Engineer: The target is a GAF domain-containing protein from Pseudomonadota.

Target sequence: MAKSSPLFDSLQADIDALARQLGVSSILIMRSLPQHMQVEASGGRHEDTYPIGAQGQKSSLAHNGRALYCERVVDSGQPLYVKDSRLEAEWAGNEDEVEFGLSNYLGYPVRDADGEVFGTVCALHESARQYSAEEQAALEALRHKVEALLARSPQ

Starting minibinder: MARMVLAVRKGKFVLAITWYDENGEFRYKEFEAPVEEGEAFVRRVVDFAKEKNLKFPVFLIDRNKKYADELRRAFEGLEKAAREQ

A model of the two together, with the target as the first chain:
Amino acid sequence: MAKSSPLFDSLQADIDALARQLGVSSILIMRSLPQHMQVEASGGRHEDTYPIGAQGQKSSLAHNGRALYCERVVDSGQPLYVKDSRLEAEWAGNEDEVEFGLSNYLGYPVRDADGEVFGTVCALHESARQYSAEEQAALEALRHKVEALLARSPQ
Amino acid sequence: MARMVLAVRKGKFVLAITWYDENGEFRYKEFEAPVEEGEAFVRRVVDFAKEKNLKFPVFLIDRNKKYADELRRAFEGLEKAAREQ
């Protein structure tokens, strides 16, 4: 089963290694579309949770009205760090938490060559956890690699 | 002001309820049950909501195709209970 779109094939080993290093459920590269967030690459211990091309509806279409984690990162252009969604009124009961048990999120915006937010690089986990400064830096290093690929291969 | 979100997670119903209690404090409760126990599941959620005097906007996450009929029946049961409040 494909774990990345062709653009990100060269990063698949890095994504898999980072998921193992952090011990998280998933590491994702997500693309922002007008009304959806779409999986472009994934790695982690839970196969098939996020197949390539899987989409989450943005809050303008979502039944529960809550933003997706990655949607918030795209809209703000800023990192998002949610240690335990169940303790936060804004995040409790969100789609990823209820459907997949994913209560922990760390994500960074990914920008294209024009400076526009393409999407996100993020980690998702099934229980509350913290990320050390080194772990956060490792995820951000993956973000920079994604941005470098986007600059070489405009989408 | 309660918010209820229903989905299927790994072959089970999961329903998350969020609300603010009488002291204004944020509260969270999760219910889980096998999909074949939908009637009992709905009763437990409704009983809890009545006990806590919670109103029911129920949001359905309906991406699970394997248990779509079970999910729809449980959702309809919760919606019916909400209308009867």

All structures and outcomes here are computed predictions, not measurements.

Consider A16W+F59Y as the first step. Does it raise, lower, or preserve binding to the target?

Analyst: It lowers predicted binding sharply, leaving no reliable pose. Binder Ala16, on strand 2, grazes target Gly93, Glu97 and Val98, while binder Phe59, on strand 4, rests against target Asn64. Tryptophan may be too bulky for alanine's space, though neither mutation is tested alone. The starting design stays the running best.

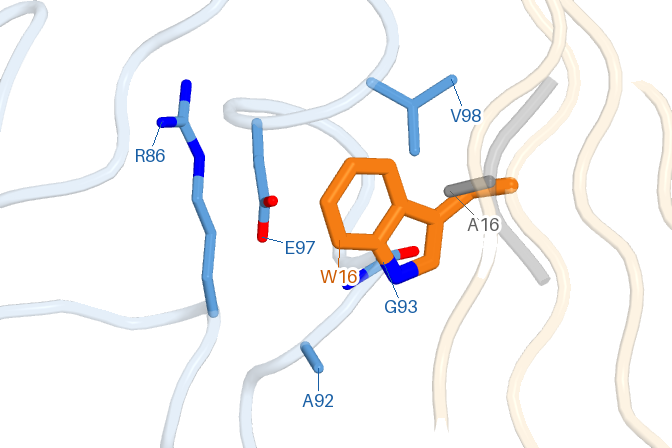
Binder A16W near target Gly93, Glu97 and Val98, with the old side chain gray, the new one orange and target residues blue. In every panel, a dashed line is a polar contact in that particular model; only those that persist from model to model count as bonds in the text.

Engineer: If we swap in F59Y+D62L, does the binder hold on any differently?

Analyst: Not really; the predicted hold is about the same, so neither is kept. Binder Tyr59 retains target Asn64 and also reaches His63, while loop position 62 has no lasting contact either way. Tyrosine is tolerated here, which points to tryptophan as the earlier problem.

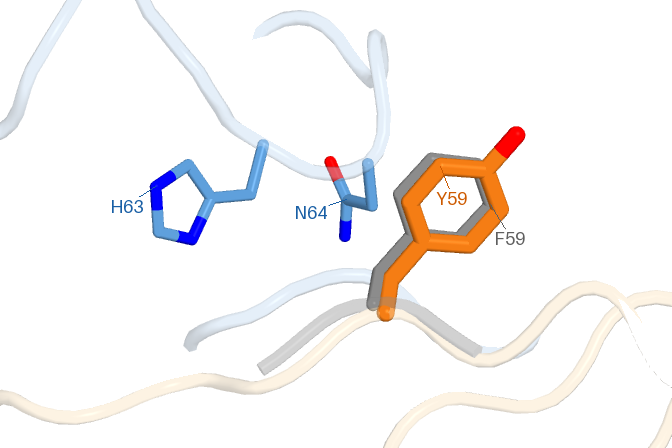
Binder F59Y beside target His63 and Asn64.

Engineer: Would D62Y+R63K be considered an affinity-maturing change?

Analyst: No, predicted affinity stays flat, and the running best stands. Binder Tyr62 gains hydrogen bonds to target Asn64 and the backbone of Gly93 and Glu95. However, binder Lys63 loses arginine's salt bridges to target Glu95 and Glu99, and binder Arg3 and Lys10 lose contacts too. The gains and losses may cancel.

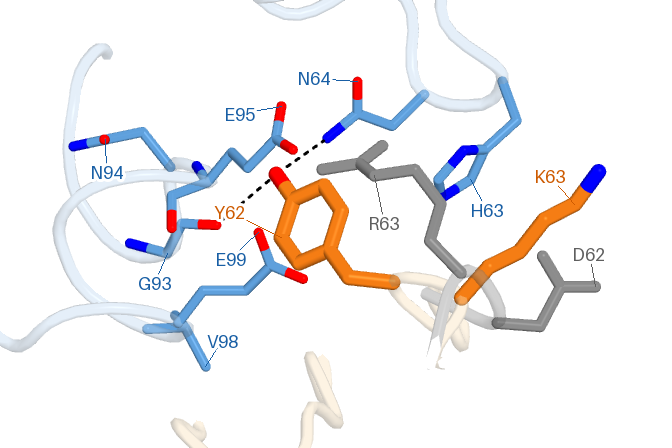
Binder D62Y+R63K near target Asn64, Gly93, Glu95 and Glu99, with the old binder overlaid on the new pose.

Engineer: Consider K10L+F26Y. What happens to binding?

Analyst: It is predicted to fall steeply, with no dependable pose, so both are dropped. Leucine cannot form the salt bridge from binder loop residue Lys10 to target Glu126. On strand 3, tyrosine adds a hydroxyl where binder Phe26 lies against target Glu88, Ala89 and Ala92. Either could contribute.

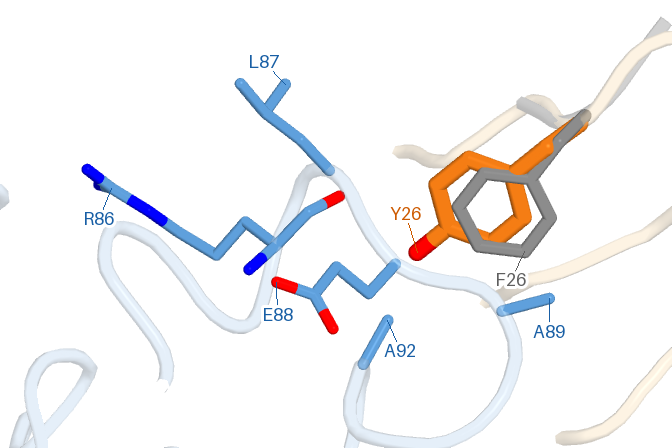
Binder F26Y overlaid on the earlier pose, near target Glu88, Ala89 and Ala92.

Engineer: With E32Q+F59Y, does the binder hold on any differently?

Analyst: Yes, it is predicted to hold on better, and this becomes the running best. Binder Tyr59 again adds target His63 to its Asn64 contact. Binder position 32, on strand 3, loses a negative charge but has no stable contact before or after. That might suit an acidic target surface, but the contacts don't explain why this pair outperforms F59Y+D62L.

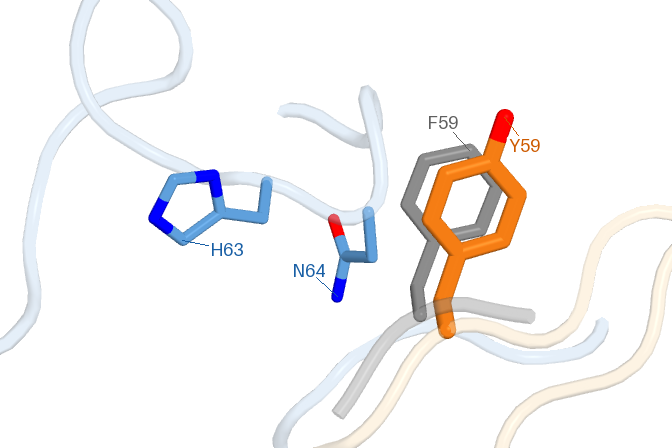
Binder F59Y with target His63 and Asn64.

Engineer: Would T18D+A74V mature affinity?

Analyst: No, it badly erodes predicted affinity, and no convincing complex emerges. Binder Thr18, on strand 2, touches target Ala92, whereas binder Ala74, in helix 2, has no regular target partner. Burying aspartate's charge against a methyl group is a plausible cost, though valine could also disturb the fold. Neither is kept.

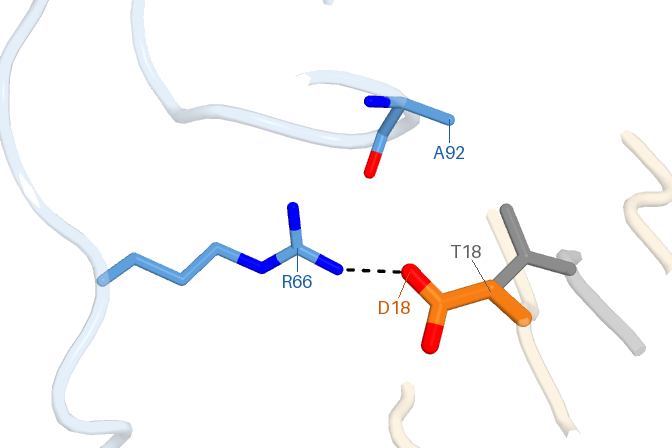
Binder T18D near target Arg66 and Ala92.

Engineer: Consider R9M+A16K. Does it raise, lower, or preserve binding?

Analyst: It lowers predicted binding greatly, leaving the pose uncertain, and is discarded. Binder Arg9, on strand 1, donates hydrogen bonds to the backbone of target Glu97 and Val98, which methionine's side chain cannot do. Lysine also puts a long chain in place of binder Ala16, so crowding may add to the loss.

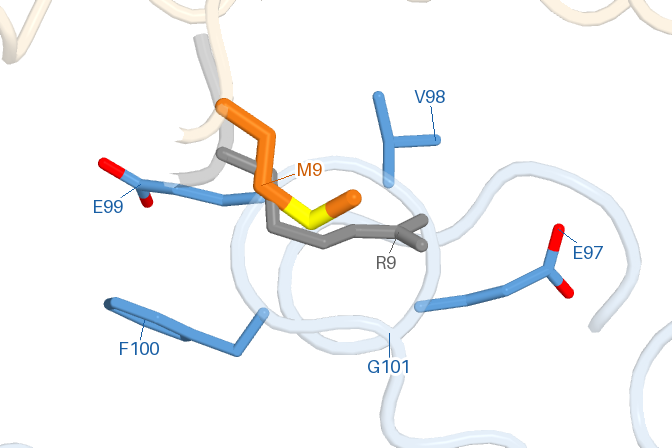
Binder R9M beside the target stretch from Glu97 to Gly101.

Engineer: If we swap in A7H+Y28D, does the hold change?

Analyst: Yes, it loses much of its predicted hold and has no trustworthy pose. Histidine may crowd the spot where binder Ala7 meets target Val98 and Glu99. Binder Tyr28, on strand 3, lies against target Arg86 and Ala92 and hydrogen-bonds to Glu97. Aspartate removes that ring and would bring a negative charge toward the glutamate. The running best stands.

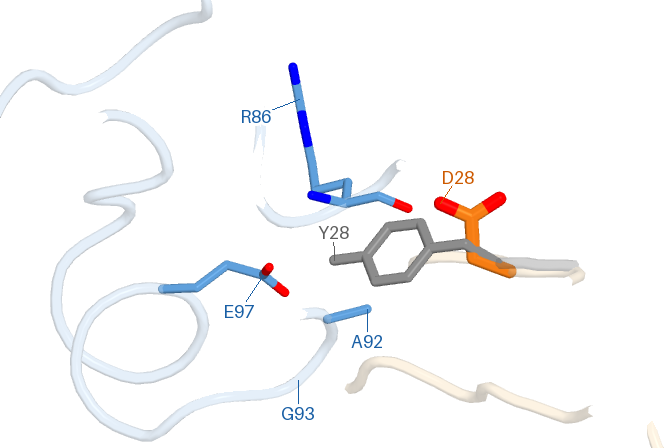
Binder Y28D overlaid on the earlier pose, near target Arg86, Ala92 and Glu97.

Engineer: Would K10M+F26Y count as affinity-maturing?

Analyst: No, it erodes predicted affinity and is dropped. In the running best, binder Lys10 only brushes target His46 and Glu126, and methionine keeps neither. Binder Phe26 covers target Leu87, Glu88, Ala89 and Ala92, but tyrosine loses Leu87 and Ala92. The more polar ring may fit this patch less well, though its effect isn't isolated.

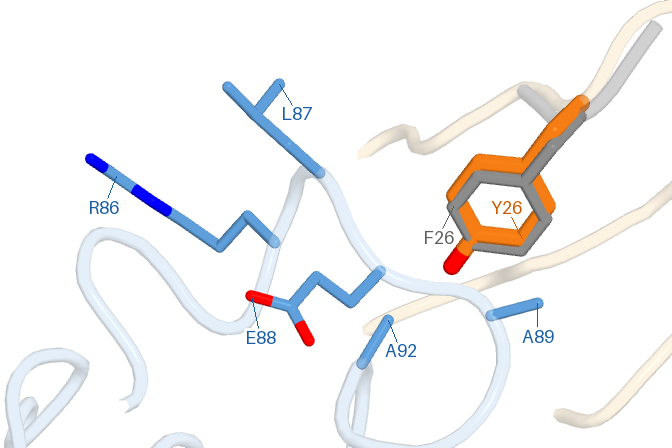
Binder F26Y beside target Leu87, Glu88, Ala89 and Ala92.

Engineer: Consider L6F+Y59F. Does binding rise, fall, or stay put?

Analyst: It stays roughly put in the prediction, so binder Leu6 and Tyr59 remain. On strand 1, Phe6 gives up leucine's faint touch on target Val98. Binder Phe59 keeps target Asn64 and trades His63 for Glu95. Elsewhere, binder Arg3 gains a hydrogen bond to the target's Gly93 backbone, while binder Ala7 loses target Val98. The hydroxyl at 59 seems dispensable in this setting.

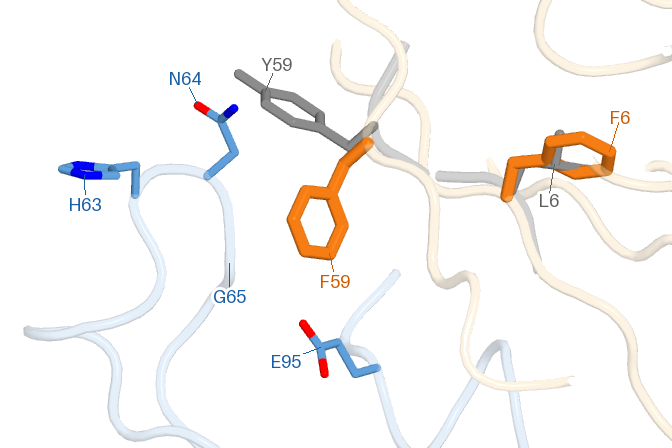
Binder Y59F+L6F with target His63, Asn64 and Glu95.

Engineer: Does the V5L+Y59P variant hold on any differently?

Analyst: Yes, its predicted hold is far weaker, with no settled pose, so it is set aside. Binder Val5 sits against target Val98, where leucine may be too long. Proline removes the ring that meets target His63 and Asn64 and, lacking a backbone amide hydrogen, may disrupt the binder's strand 4.

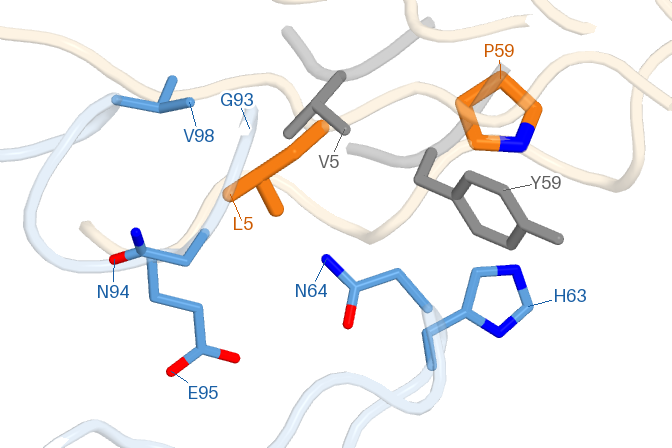
Binder V5L+Y59P near target His63, Asn64 and Val98.

Engineer: Would R3H+F26L be an affinity-maturing change?

Analyst: No, computed affinity stays flat, and neither is carried forward. Binder Arg3, on strand 1, hydrogen-bonds to the target's Asn64 backbone but sits near the like charge of target Arg66. Histidine keeps that bond and adds one to Arg66. Binder Leu26 retains target Leu87, Glu88 and Ala89 but loses Ala92. Both mutations may be mild, or they may offset each other.

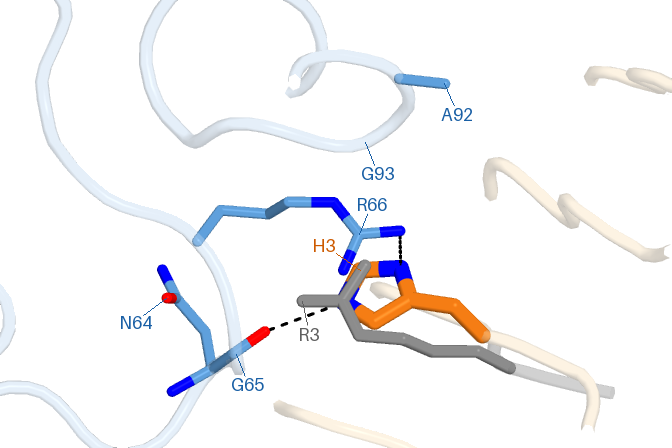
Binder R3H beside target Asn64, Arg66 and Gly93.

Engineer: Consider F26G+R63K. Which way does binding go?

Analyst: Far down, by prediction, so the pair is rejected. Glycine reduces binder Phe26's broad contact to a graze of target Ala89. Binder Lys63 keeps the salt bridge to target Glu99 but loses Glu95. Arginine's wide, charged tip probably spans neighbouring carboxylates more easily, and both losses may matter.

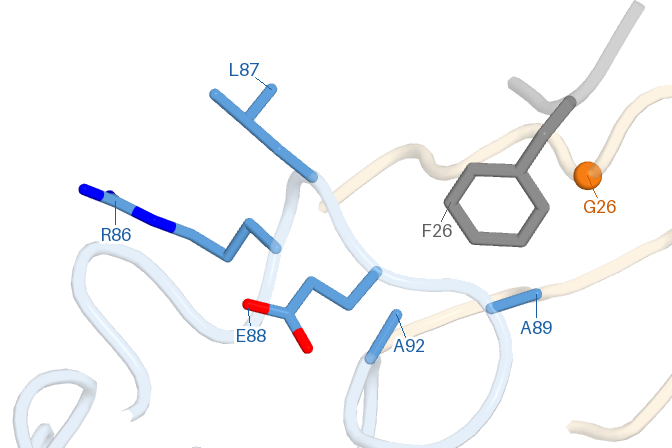
Binder F26G near target Leu87, Glu88, Ala89 and Ala92.

Engineer: If we swap in R3L+A7H, is the hold any different?

Analyst: Yes, the modelled hold is much poorer, without a credible pose, and the running best stays. Leucine has no polar group to replace binder Arg3's bond to the target's Asn64 backbone. A7H has now appeared in two severe losses, suggesting little room beside target Val98 and Glu99, though it has a partner mutation each time.

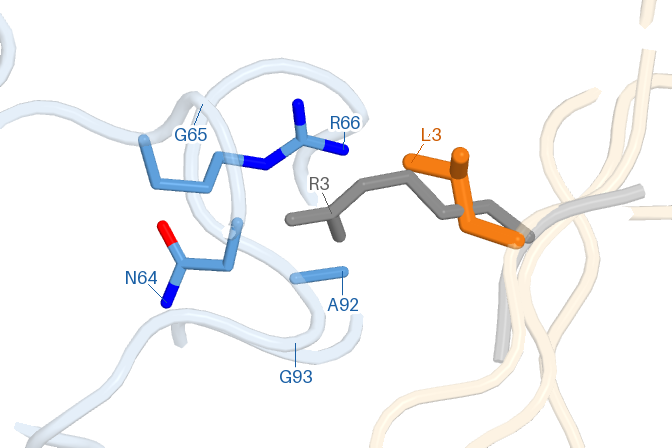
Binder R3L overlaid on the earlier pose, near target Asn64 and Arg66.

Engineer: Would L6V+R63K mature affinity?

Analyst: No, predicted affinity erodes, so neither stays. Binder position 6 skims target Val98 either way. Binder Lys63 loses the salt bridges to target Glu95 and Glu99, and binder Arg9 slips off target Gly101. The lost bridges are the likelier cause; in the third step, binder Tyr62 may have compensated for them.

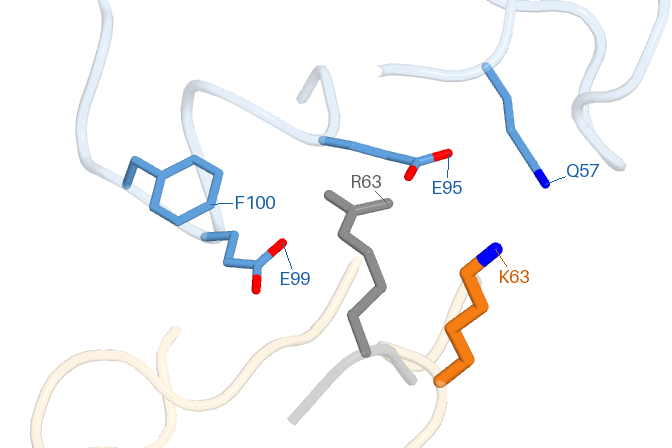
Binder R63K near target Glu95 and Glu99.

Engineer: Consider A7V+R63I. Does it raise, lower, or preserve binding?

Analyst: It lowers expected binding severely, the binder cannot be placed reliably, and both are dropped. Valine adds branching where binder Ala7 fits against target Val98 and Glu99. Isoleucine offers target Glu95 and Glu99 no positive charge. Crowding, lost salt bridges or both could be responsible.

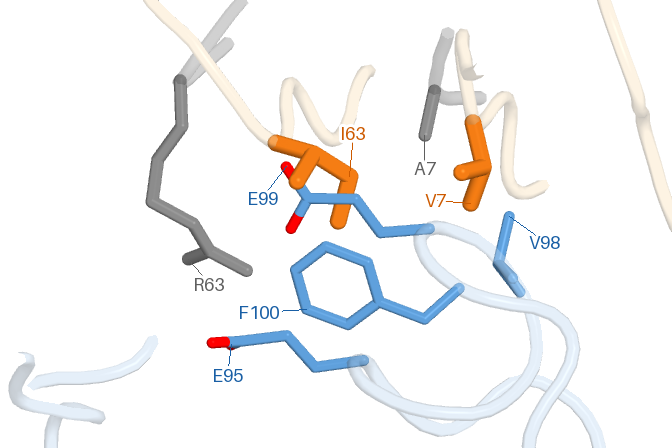
Binder A7V+R63I overlaid on the earlier pose, near target Glu95, Val98 and Glu99.

Engineer: With K29H+P57S, does the binder hold on any differently?

Analyst: Yes, it holds on better in the prediction and becomes the running best. Neither binder position, 29 on strand 3 or 57 on strand 4, has a lasting target contact before or after. However, binder Tyr59 gains a hydrogen bond to target Glu95. Replacing proline might let strand 4 settle differently, but the two mutations can't be separated.

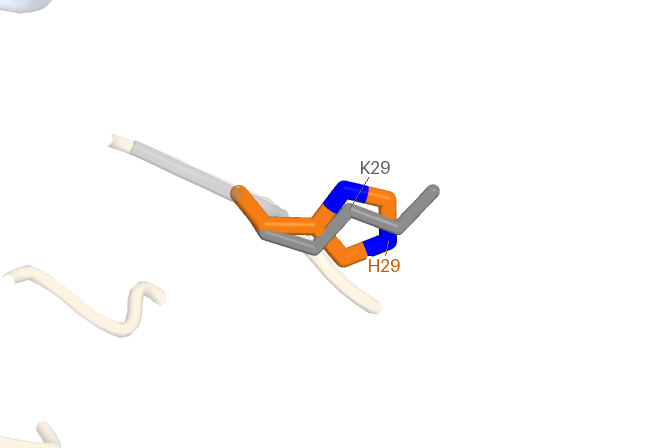
Binder K29H, with no target residue close enough to draw.

Engineer: Would Y28V+Y59T be considered affinity-maturing?

Analyst: No, it heavily erodes predicted affinity and is not kept. Binder Val28 only brushes target Arg86, and binder Thr59 hardly reaches target Asn64. The tyrosines' hydrogen bonds to target Glu97 and Glu95 vanish, as does binder Lys10's salt bridge to target Glu126. Valine and threonine suit strands, but seem too short here.

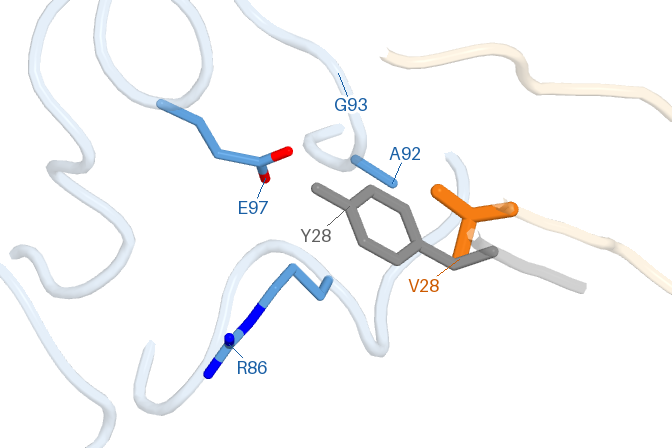
Binder Y28V near target Arg86, Ala92 and Glu97.

Engineer: Which design is best overall?

Analyst: The one carrying K29H+E32Q+P57S+F59Y. It is predicted to bind far better than the start, with a confidently modelled interface.

Final sequence: MARMVLAVRKGKFVLAITWYDENGEFRYHEFQAPVEEGEAFVRRVVDFAKEKNLKFSVYLIDRNKKYADELRRAFEGLEKAAREQ

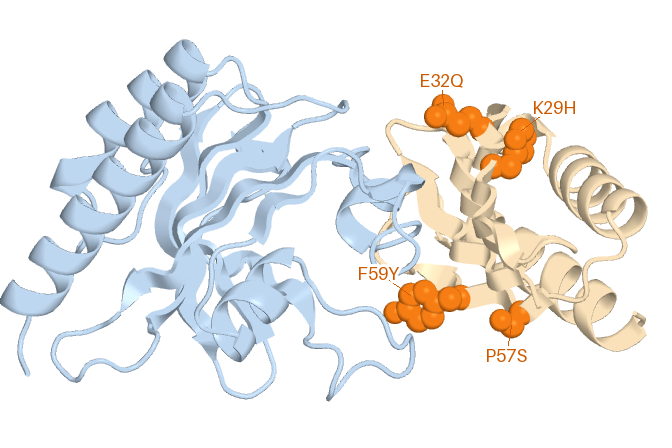
The whole final complex, with the target pale blue, the binder pale orange and the side chains changed by K29H+E32Q+P57S+F59Y as orange spheres.

Engineer: What does this target want from a binder?

Analyst: The predictions favor a sheet that fits closely around target Val98 and supplies partners for the surrounding glutamates. Binder Val5, Ala7, Val14 and Ile61 provide the compact nonpolar centre. Around it, binder Arg63 bridges target Glu95 and Glu99, binder Arg9 bonds to the target backbone, and binder Tyr28 and Tyr59 reach target Glu97 and Glu95, respectively.

At the edges, the favored designs have a sizeable nonpolar residue at binder position 26, either phenylalanine or leucine, and a hydrogen-bonding one at 3, either arginine or histidine. They also keep Lys10, although its salt bridge comes and goes, and an aromatic ring at 59. Both improvements include mutations without direct contact, so such positions deserve attention too.

The predictions disfavor extra bulk at binder positions 5, 7 and 16, aspartate at 18 or 28, short residues in place of the interface rings, and removing Arg9 or Arg63 without compensation. Because every step pairs two mutations, these preferences for single positions remain inferences.